The target was a DUF2913 family protein from Vibrio mediterranei, possibly a single domain of it. Its site was mostly helical, with contributions from strands and loops, and the binder was a 66-residue minibinder.

Target sequence: MKYTALQYWTAANELTTNAQLALMIAKPSRHLRAKYLAGFIKDRLSDTRFRPFKRDMKRLIAVYKRQPEFLHTELERIHEQCQHQRQNWSDADMLYQFFHYLAEHHDLSSSVDESADAPHILITKSERVQQSLPSNTDMVKPLVLWINQPQVVPPVFYGTASLFGFAVTCRYHNDTLFVRLSKESV

Starting binder sequence: MTVEELKEQLIEAVKEGKADKVTIYYDEDLSEEEVLELLSNPEVAKVLNVLFSKGAKADSFEFVPR

Predicted structure:
Amino acid sequence: MKYTALQYWTAANELTTNAQLALMIAKPSRHLRAKYLAGFIKDRLSDTRFRPFKRDMKRLIAVYKRQPEFLHTELERIHEQCQHQRQNWSDADMLYQFFHYLAEHHDLSSSVDESADAPHILITKSERVQQSLPSNTDMVKPLVLWINQPQVVPPVFYGTASLFGFAVTCRYHNDTLFVRLSKESV
Amino acid sequence: MTVEELKEQLIEAVKEGKADKVTIYYDEDLSEEEVLELLSNPEVAKVLNVLFSKGAKADSFEFVPR
Repeated sequence: MKYTALQYWTAANELTTNAQLALMIAKPSRHLRAKYLAGFIKDRLSDTRFRPFKRDMKRLIAVYKRQPEFLHTELERIHEQCQHQRQNWSDADMLYQFFHYLAEHHDLSSSVDESADAPHILITKSERVQQSLPSNTDMVKPLVLWINQPQVVPPVFYGTASLFGFAVTCRYHNDTLFVRLSKESV
Repeated sequence: MTVEELKEQLIEAVKEGKADKVTIYYDEDLSEEEVLELLSNPEVAKVLNVLFSKGAKADSFEFVPR
């Protein structure tokens, strides 16, 4: 099965970013670090969101088995490569990939210029999209979205937007949740 | 409730390895906007990133007053 470069990047970037964060949170002793990272990768081998990166995940497990002391360094190398490769895509590419990610993995589909009746629908207007992305490449001002039925959605945005280079704020106005996406500061 | 208390609850969820149901206890007197402000903290966001990497979804979170 063939995957696009952006699909591969999305999986690689998420796995390596979250491995580093999990390591910073768990803080295993130095001699257990490689085992912790290998376990992190193994637990995600059958997760469909990482399928484009699965061959590399198996390669990383093989690194652990042969030379465990290099696993952390290899993960850091891949992460740094993902950060450099980010330049290959526009802000619009990242935004549309983020919407696809939310729809596929969090049941939050998006709609433009429509009032949606389905739960977890992200709504915006064509005028707002054009103002935010006038050339359909670079985000020049924040994009505002709203959600008709805003149950426990804010954690998803706060927990995933930075993977695609976006900062997020959420605010209620009456019974509507407003989500403001902006580019992360460099 | 403080950012540190929220962060500690989320860190415990990460350590337990349970991403399909994450219960967060909050002070009953907090408004929804106050809870959103706590969630907006960058350190909380980092822990949330890890939970979503473990398979958490929007409906995995349950907020229970205390």

All structures and binding outcomes described here were predicted by computer, and none was measured. Each trial altered the best design up to that point, termed the baseline, and substitutions always refer to the binder.

Trial 1 introduced P42K in helix 3 of the starting design, which had no reliable placement on the target and thus no assignable contacts. Computed binding went up, and P42K was kept. The lysine made no consistent contact with the target, so direct interactions did not explain the gain.

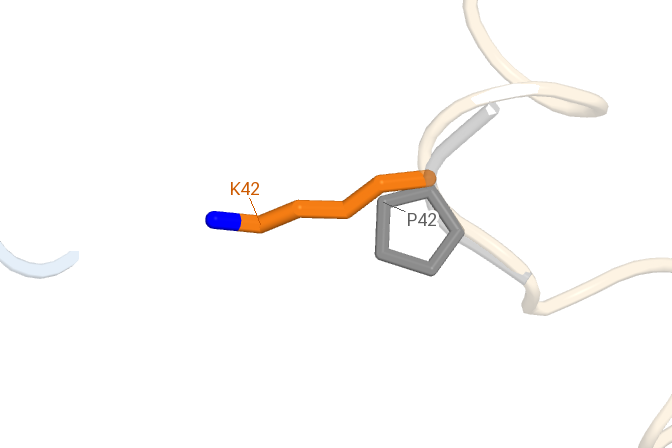
Binder substitution P42K, with the old side chain gray and the new one orange; target residues, blue in close-ups, are too distant to appear here. Dashes in these pictures mark polar contacts in a single prediction; the text follows the consensus of the predictions, so the two can differ.

Trial 2 tested E33N in helix 2, where the glutamate only grazed target Y172. The variant was a far better predicted binder and became the baseline. The asparagine lay against target R171 and Y172 and hydrogen-bonded to the Y172 backbone. Binder L36 gained a backbone hydrogen bond to target Y158, while binder L39 lost contact with target P155. A short, neutral amide probably suited this strand because, unlike glutamate, it can both donate and accept hydrogen bonds.

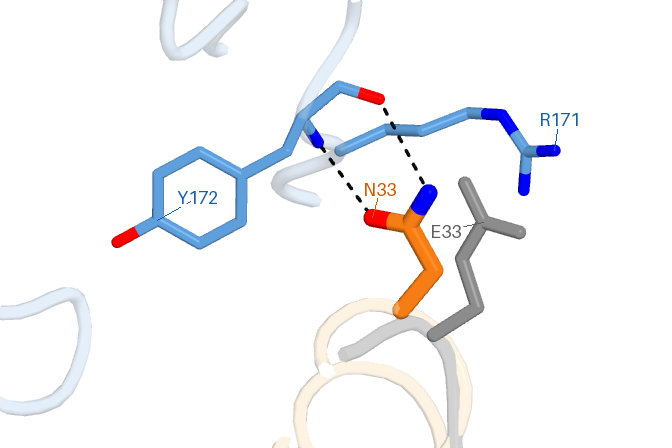
E33N with target R171 and Y172.

In trial 3, L48Y replaced a helix 3 leucine that rested on target P155 and Y158. Computed binding fell sharply, and leucine was retained. The variant could not be placed reliably, suggesting that the space accommodated a leucine but not a longer, rigid ring.

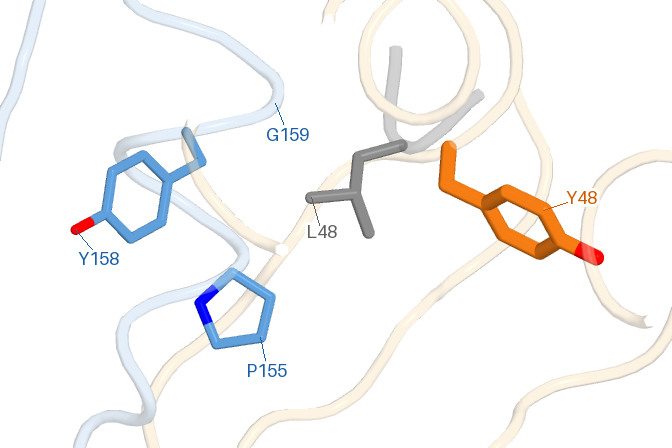
L48Y superimposed on the baseline pose, with target P155, Y158 and G159.

Trial 4 made F52Y in helix 3. The phenylalanine contacted target H106, P155, V156, G159 and T160, and its backbone hydrogen-bonded to target R49. The result was a far poorer predicted binder, which was discarded. Tyrosine preserved these contacts and added hydrogen bonds to the backbone of target P155 and V156. Those bonds may not have repaid the cost of removing the hydroxyl from water and fitting it into a largely nonpolar patch.

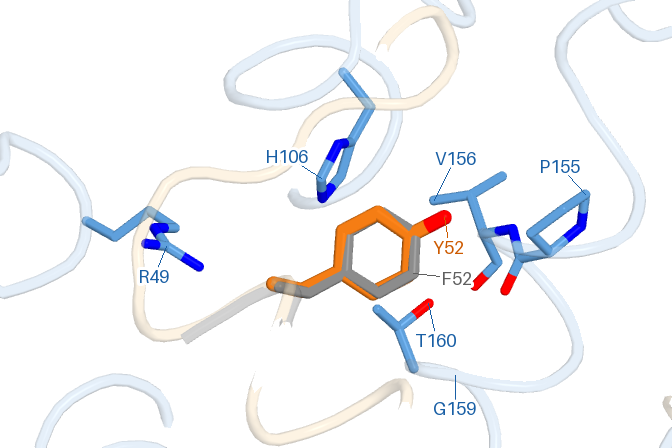
F52Y among target R49, H106, P155, V156, G159 and T160.

Trial 5 combined L39Q/L48E/N49M. Binder L39 had touched target Y158, binder L48 target P155 and Y158, and binder N49 target L21 and G159. Computed binding dropped steeply, leaving the baseline in place. No dependable pose emerged. Putting polar or charged groups against the proline and tyrosine rings was a plausible cause, although the three effects could not be separated.

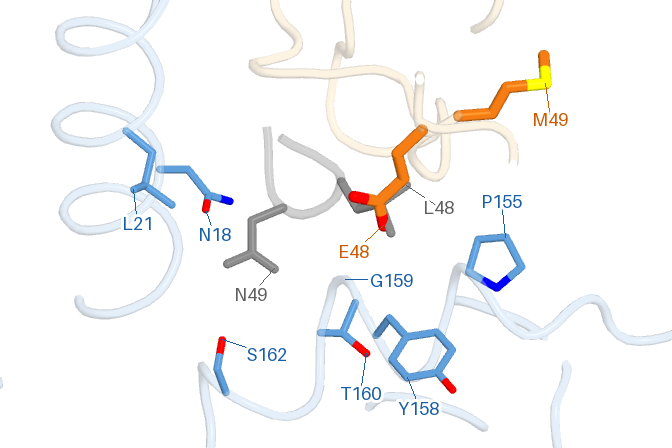
N49M and L48E overlaid on the baseline pose, near target N18, L21, P155, Y158 and G159.

Trial 6 paired F52I/K54M, changing the phenylalanine on the patch around target V156 and a lysine that only brushed target R44 and R49. This was a better predicted binder, and both substitutions were carried forward. Isoleucine kept the contacts with target V156, G159 and T160 and the backbone bond to target R49, but gave up H106 and P155. Methionine remained as peripheral as the lysine. A compact aliphatic group may have fitted position 52 more comfortably, but neither change was tested alone.

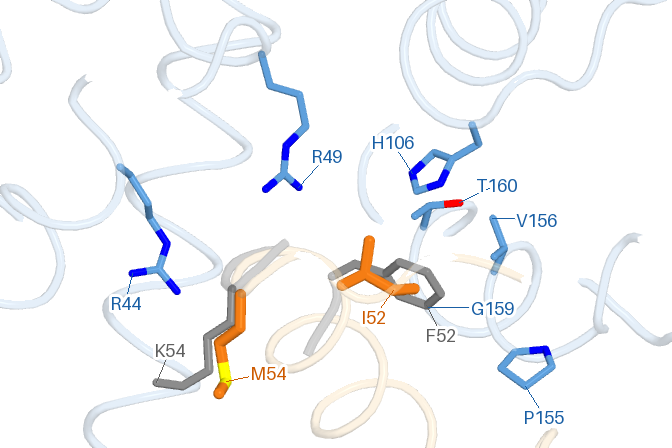
F52I and K54M with target R44, R49, H106, P155, V156, G159 and T160.

Trial 7 introduced A58F/F61V. The loop alanine lightly touched target V152, V153 and V156, and the strand 2 phenylalanine lay on target P155. Computed binding went down markedly, and neither was kept. The new ring at position 58 reached target L108 and H120, the valine still met target P155, and binder S40 lost contact with target Y158. Added bulk in the loop, thinner coverage of the proline, or both may have shifted the binder.

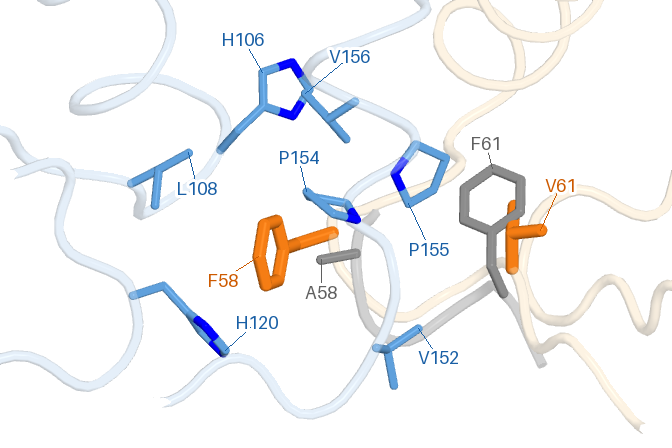
A58F and F61V near target L108, H120, V152, P155 and V156.

In trial 8, E32Y/F63M altered a helix 2 glutamate lying against target Y172 and a strand 2 phenylalanine against target P155. The variant was a poorer predicted binder and was set aside. The tyrosine still contacted target Y172, but binder L36 no longer did, and the methionine found no stable partner. Aromatic rings stack well on proline, so losing that pairing may have contributed.

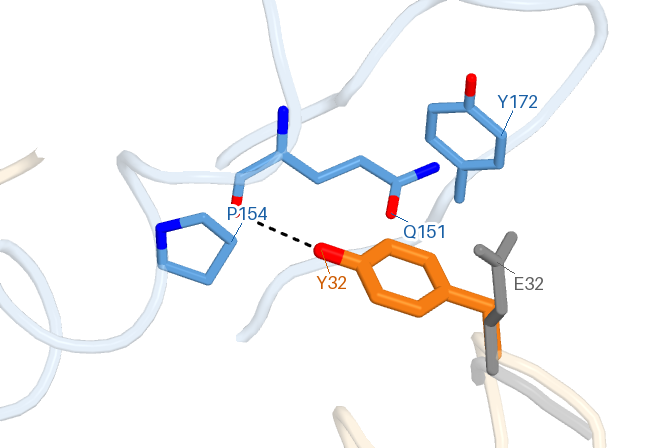
E32Y beside target Q151, P154 and Y172.

Trial 9 applied E37D/L39V/S40Y to helix 2. The glutamate had no persistent contact, whereas the leucine and serine both met target Y158. Computed binding fell substantially, and the baseline stood. The aspartate formed a salt bridge with target R171, and the tyrosine spread over target P154, Y158, V168, T169 and C170, adding hydrogen bonds. However, the valine scarcely reached target Y158, binder L36 lost its backbone bond to that residue, and binder N49 left target L21. The new interactions apparently did not compensate for those disturbed.

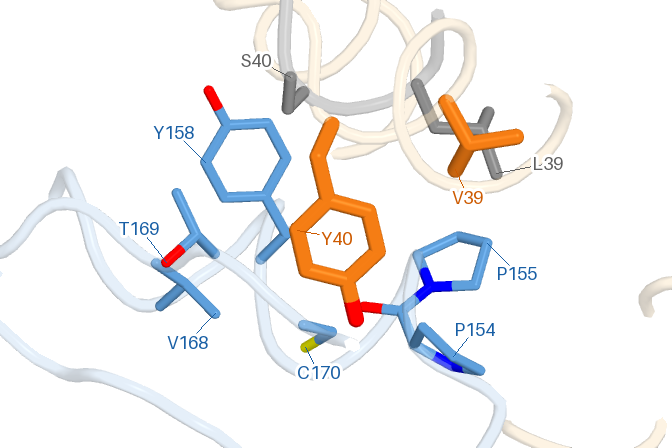
S40Y and L39V with target P154, P155, Y158, V168, T169 and C170.

Trial 10 tested K15R in helix 1, where the lysine made marginal contact with target I25. Computed binding was essentially unchanged, and the substitution was not adopted. Arginine hydrogen-bonded to the backbone of target I25, a bond perhaps worth little where water competes for it.

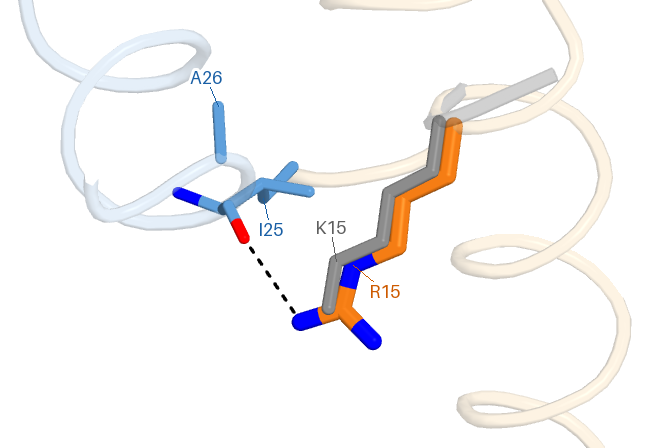
K15R beside target I25 and A26.

Trial 11 made V47T/I52L in helix 3. The valine rested on target I25, and the isoleucine on target V156, G159 and T160. Computed binding stayed about level, so the baseline was retained. Threonine only skimmed target I25, while leucine lost target T160 but preserved the other contacts. Both replacements were close in size to the originals, which probably explained the tolerance.

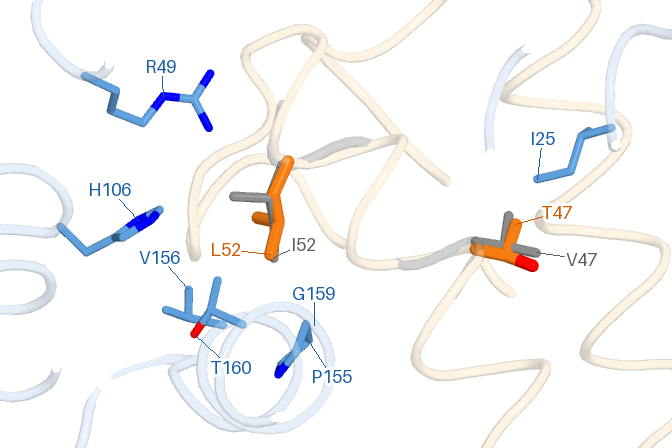
I52L and V47T near target I25, R49, V156, G159 and T160.

Trial 12 combined K15R/N49S/V64I. The lysine grazed target I25, the asparagine touched target L21 and G159 and bonded to the G159 backbone, and the strand 2 valine had no regular partner. Computed binding rose, and all three entered the baseline. Arginine again bonded to the backbone of target I25, and isoleucine made no lasting contact. Serine kept the bond to target G159 and engaged target N18 through both side chain and backbone. Binder V50 also met target N18, and binder S53 exchanged its hydrogen bond to target R44 for bonds to target E14 and N18. Since K15R alone had been neutral, the polar network around the smaller serine was the likeliest explanation, though N49S was not isolated.

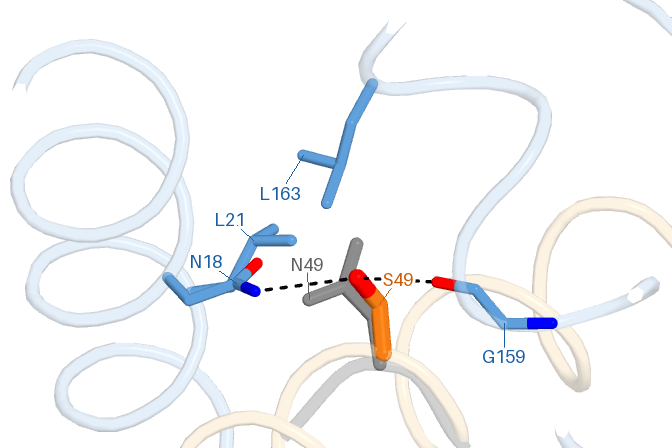
N49S with target N18, L21, G159 and L163.

Trial 13 introduced N33Q/L36V/A56V. The asparagine bonded to the backbone of target Y172, the leucine lay across target P154, C170, R171 and Y172, and the loop alanine just reached target H106. This gave a poorer predicted binder, which was not kept. Glutamine bonded to the backbone of target C170 and Y172 but no longer packed against Y172. Binder V36 touched only target C170 and L177, without the backbone bond to target Y158, and binder V56 had no steady partner. Reduced packing along helix 2 may have outweighed the glutamine's added bond.

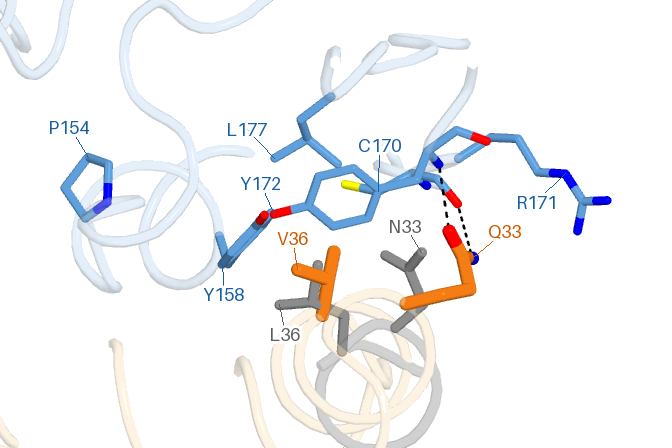
L36V and N33Q with target P154, Y158, C170, R171, Y172 and L177.

In trial 14, L39K/L48M/S53A replaced the leucines on target Y158 and P155, respectively, and the serine bonded to target E14 and N18. The variant was a much poorer predicted binder and was dropped. It had no trustworthy pose from which to read contacts. A charge beside the tyrosine ring, altered packing on the proline and loss of the serine hydroxyl could each have contributed.

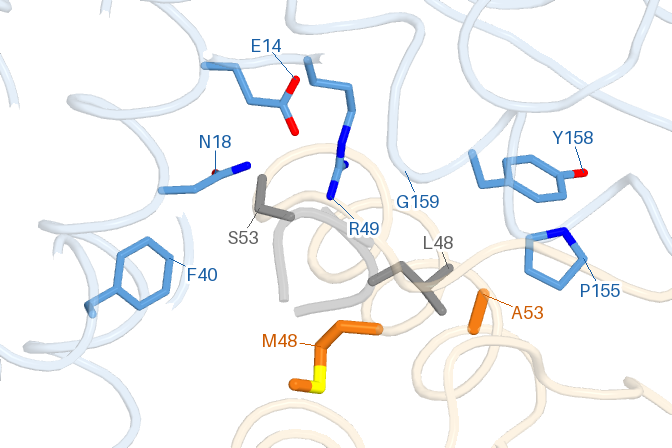
S53A and L48M superimposed on the baseline pose, near target E14, N18, R49, P155 and Y158.

Trial 15 paired V14W/N33I, at a helix 1 valine touching target I25 and the asparagine on target R171 and Y172. Computed binding went far down, and the baseline was unchanged. Tryptophan contacted target I25 and A26, but isoleucine made no sustained contact. Binder R15 and V47 lost their interactions with target I25, and binder L36 its bond to target Y158, although binder S53 regained one to target R44. The isoleucine side chain cannot hydrogen-bond, which probably loosened helix 2, and the tryptophan may have crowded its neighbors.

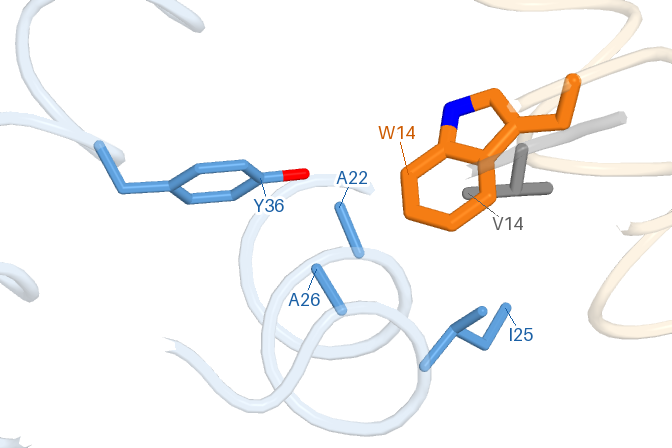
V14W with target A22, I25, A26 and Y36.

Trial 16 tested F61Y, at a phenylalanine resting on target P155. Computed binding went down, and phenylalanine was retained. Tyrosine still lay on the proline, while binder V50 lost contact with target N18. The hydroxyl may have nudged the pose, but the local contacts offered no clear explanation.

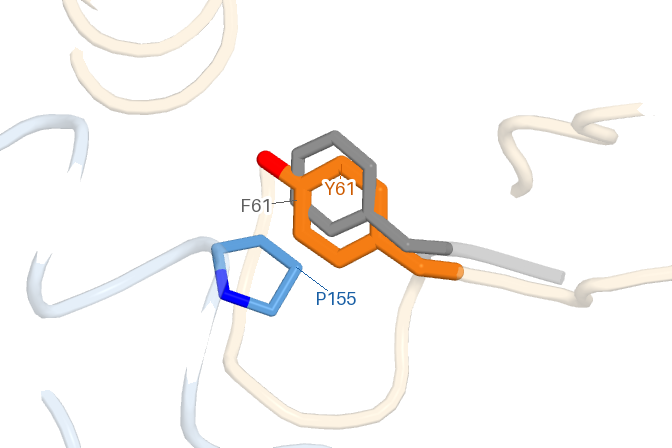
F61Y against target P155.

The best design overall came from trial 12. It carried K15R/E33N/P42K/N49S/F52I/K54M/V64I and was a far better predicted binder than the start, with a confidently modelled interface.

Final binder sequence: MTVEELKEQLIEAVREGKADKVTIYYDEDLSENEVLELLSNKEVAKVLSVLISMGAKADSFEFIPR

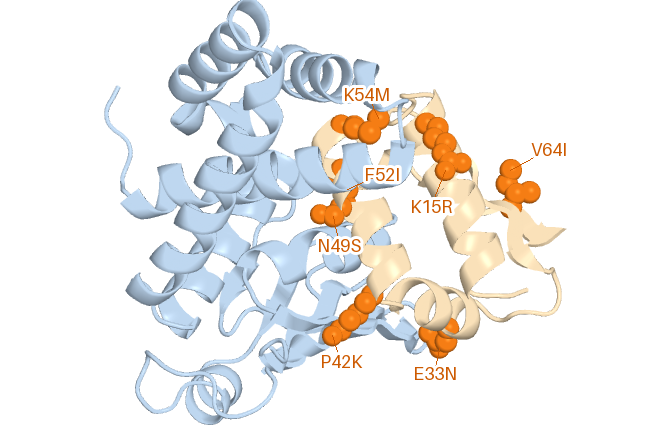
The final complex, with the target pale blue, the binder pale orange and side chains that differ from the start as orange spheres.

Taken together, the predictions favored a nonpolar center flanked by short hydrogen-bonding side chains. At the center, binder L39, S40, L48, F61 and F63 covered target P155 and Y158, and isoleucine or leucine at position 52 met target V156 and G159. On one flank, asparagine at position 33, the largest gain from a single substitution, bonded to the backbone of target Y172, with binder L36 packed alongside. On the other, serines at positions 49 and 53 bonded to target N18, while binder I11, V14, V47 and V50 surrounded target I25. The predictions disfavored tyrosine at positions 48, 52 and 61. With less certainty, because the changes came in combination, they also disfavored polar or charged replacements for binder L39 and L48, a shorter side chain at 36, a nonpolar one at 33, loss of the rings at 61 and 63, and large aromatics at 14, 40 and 58.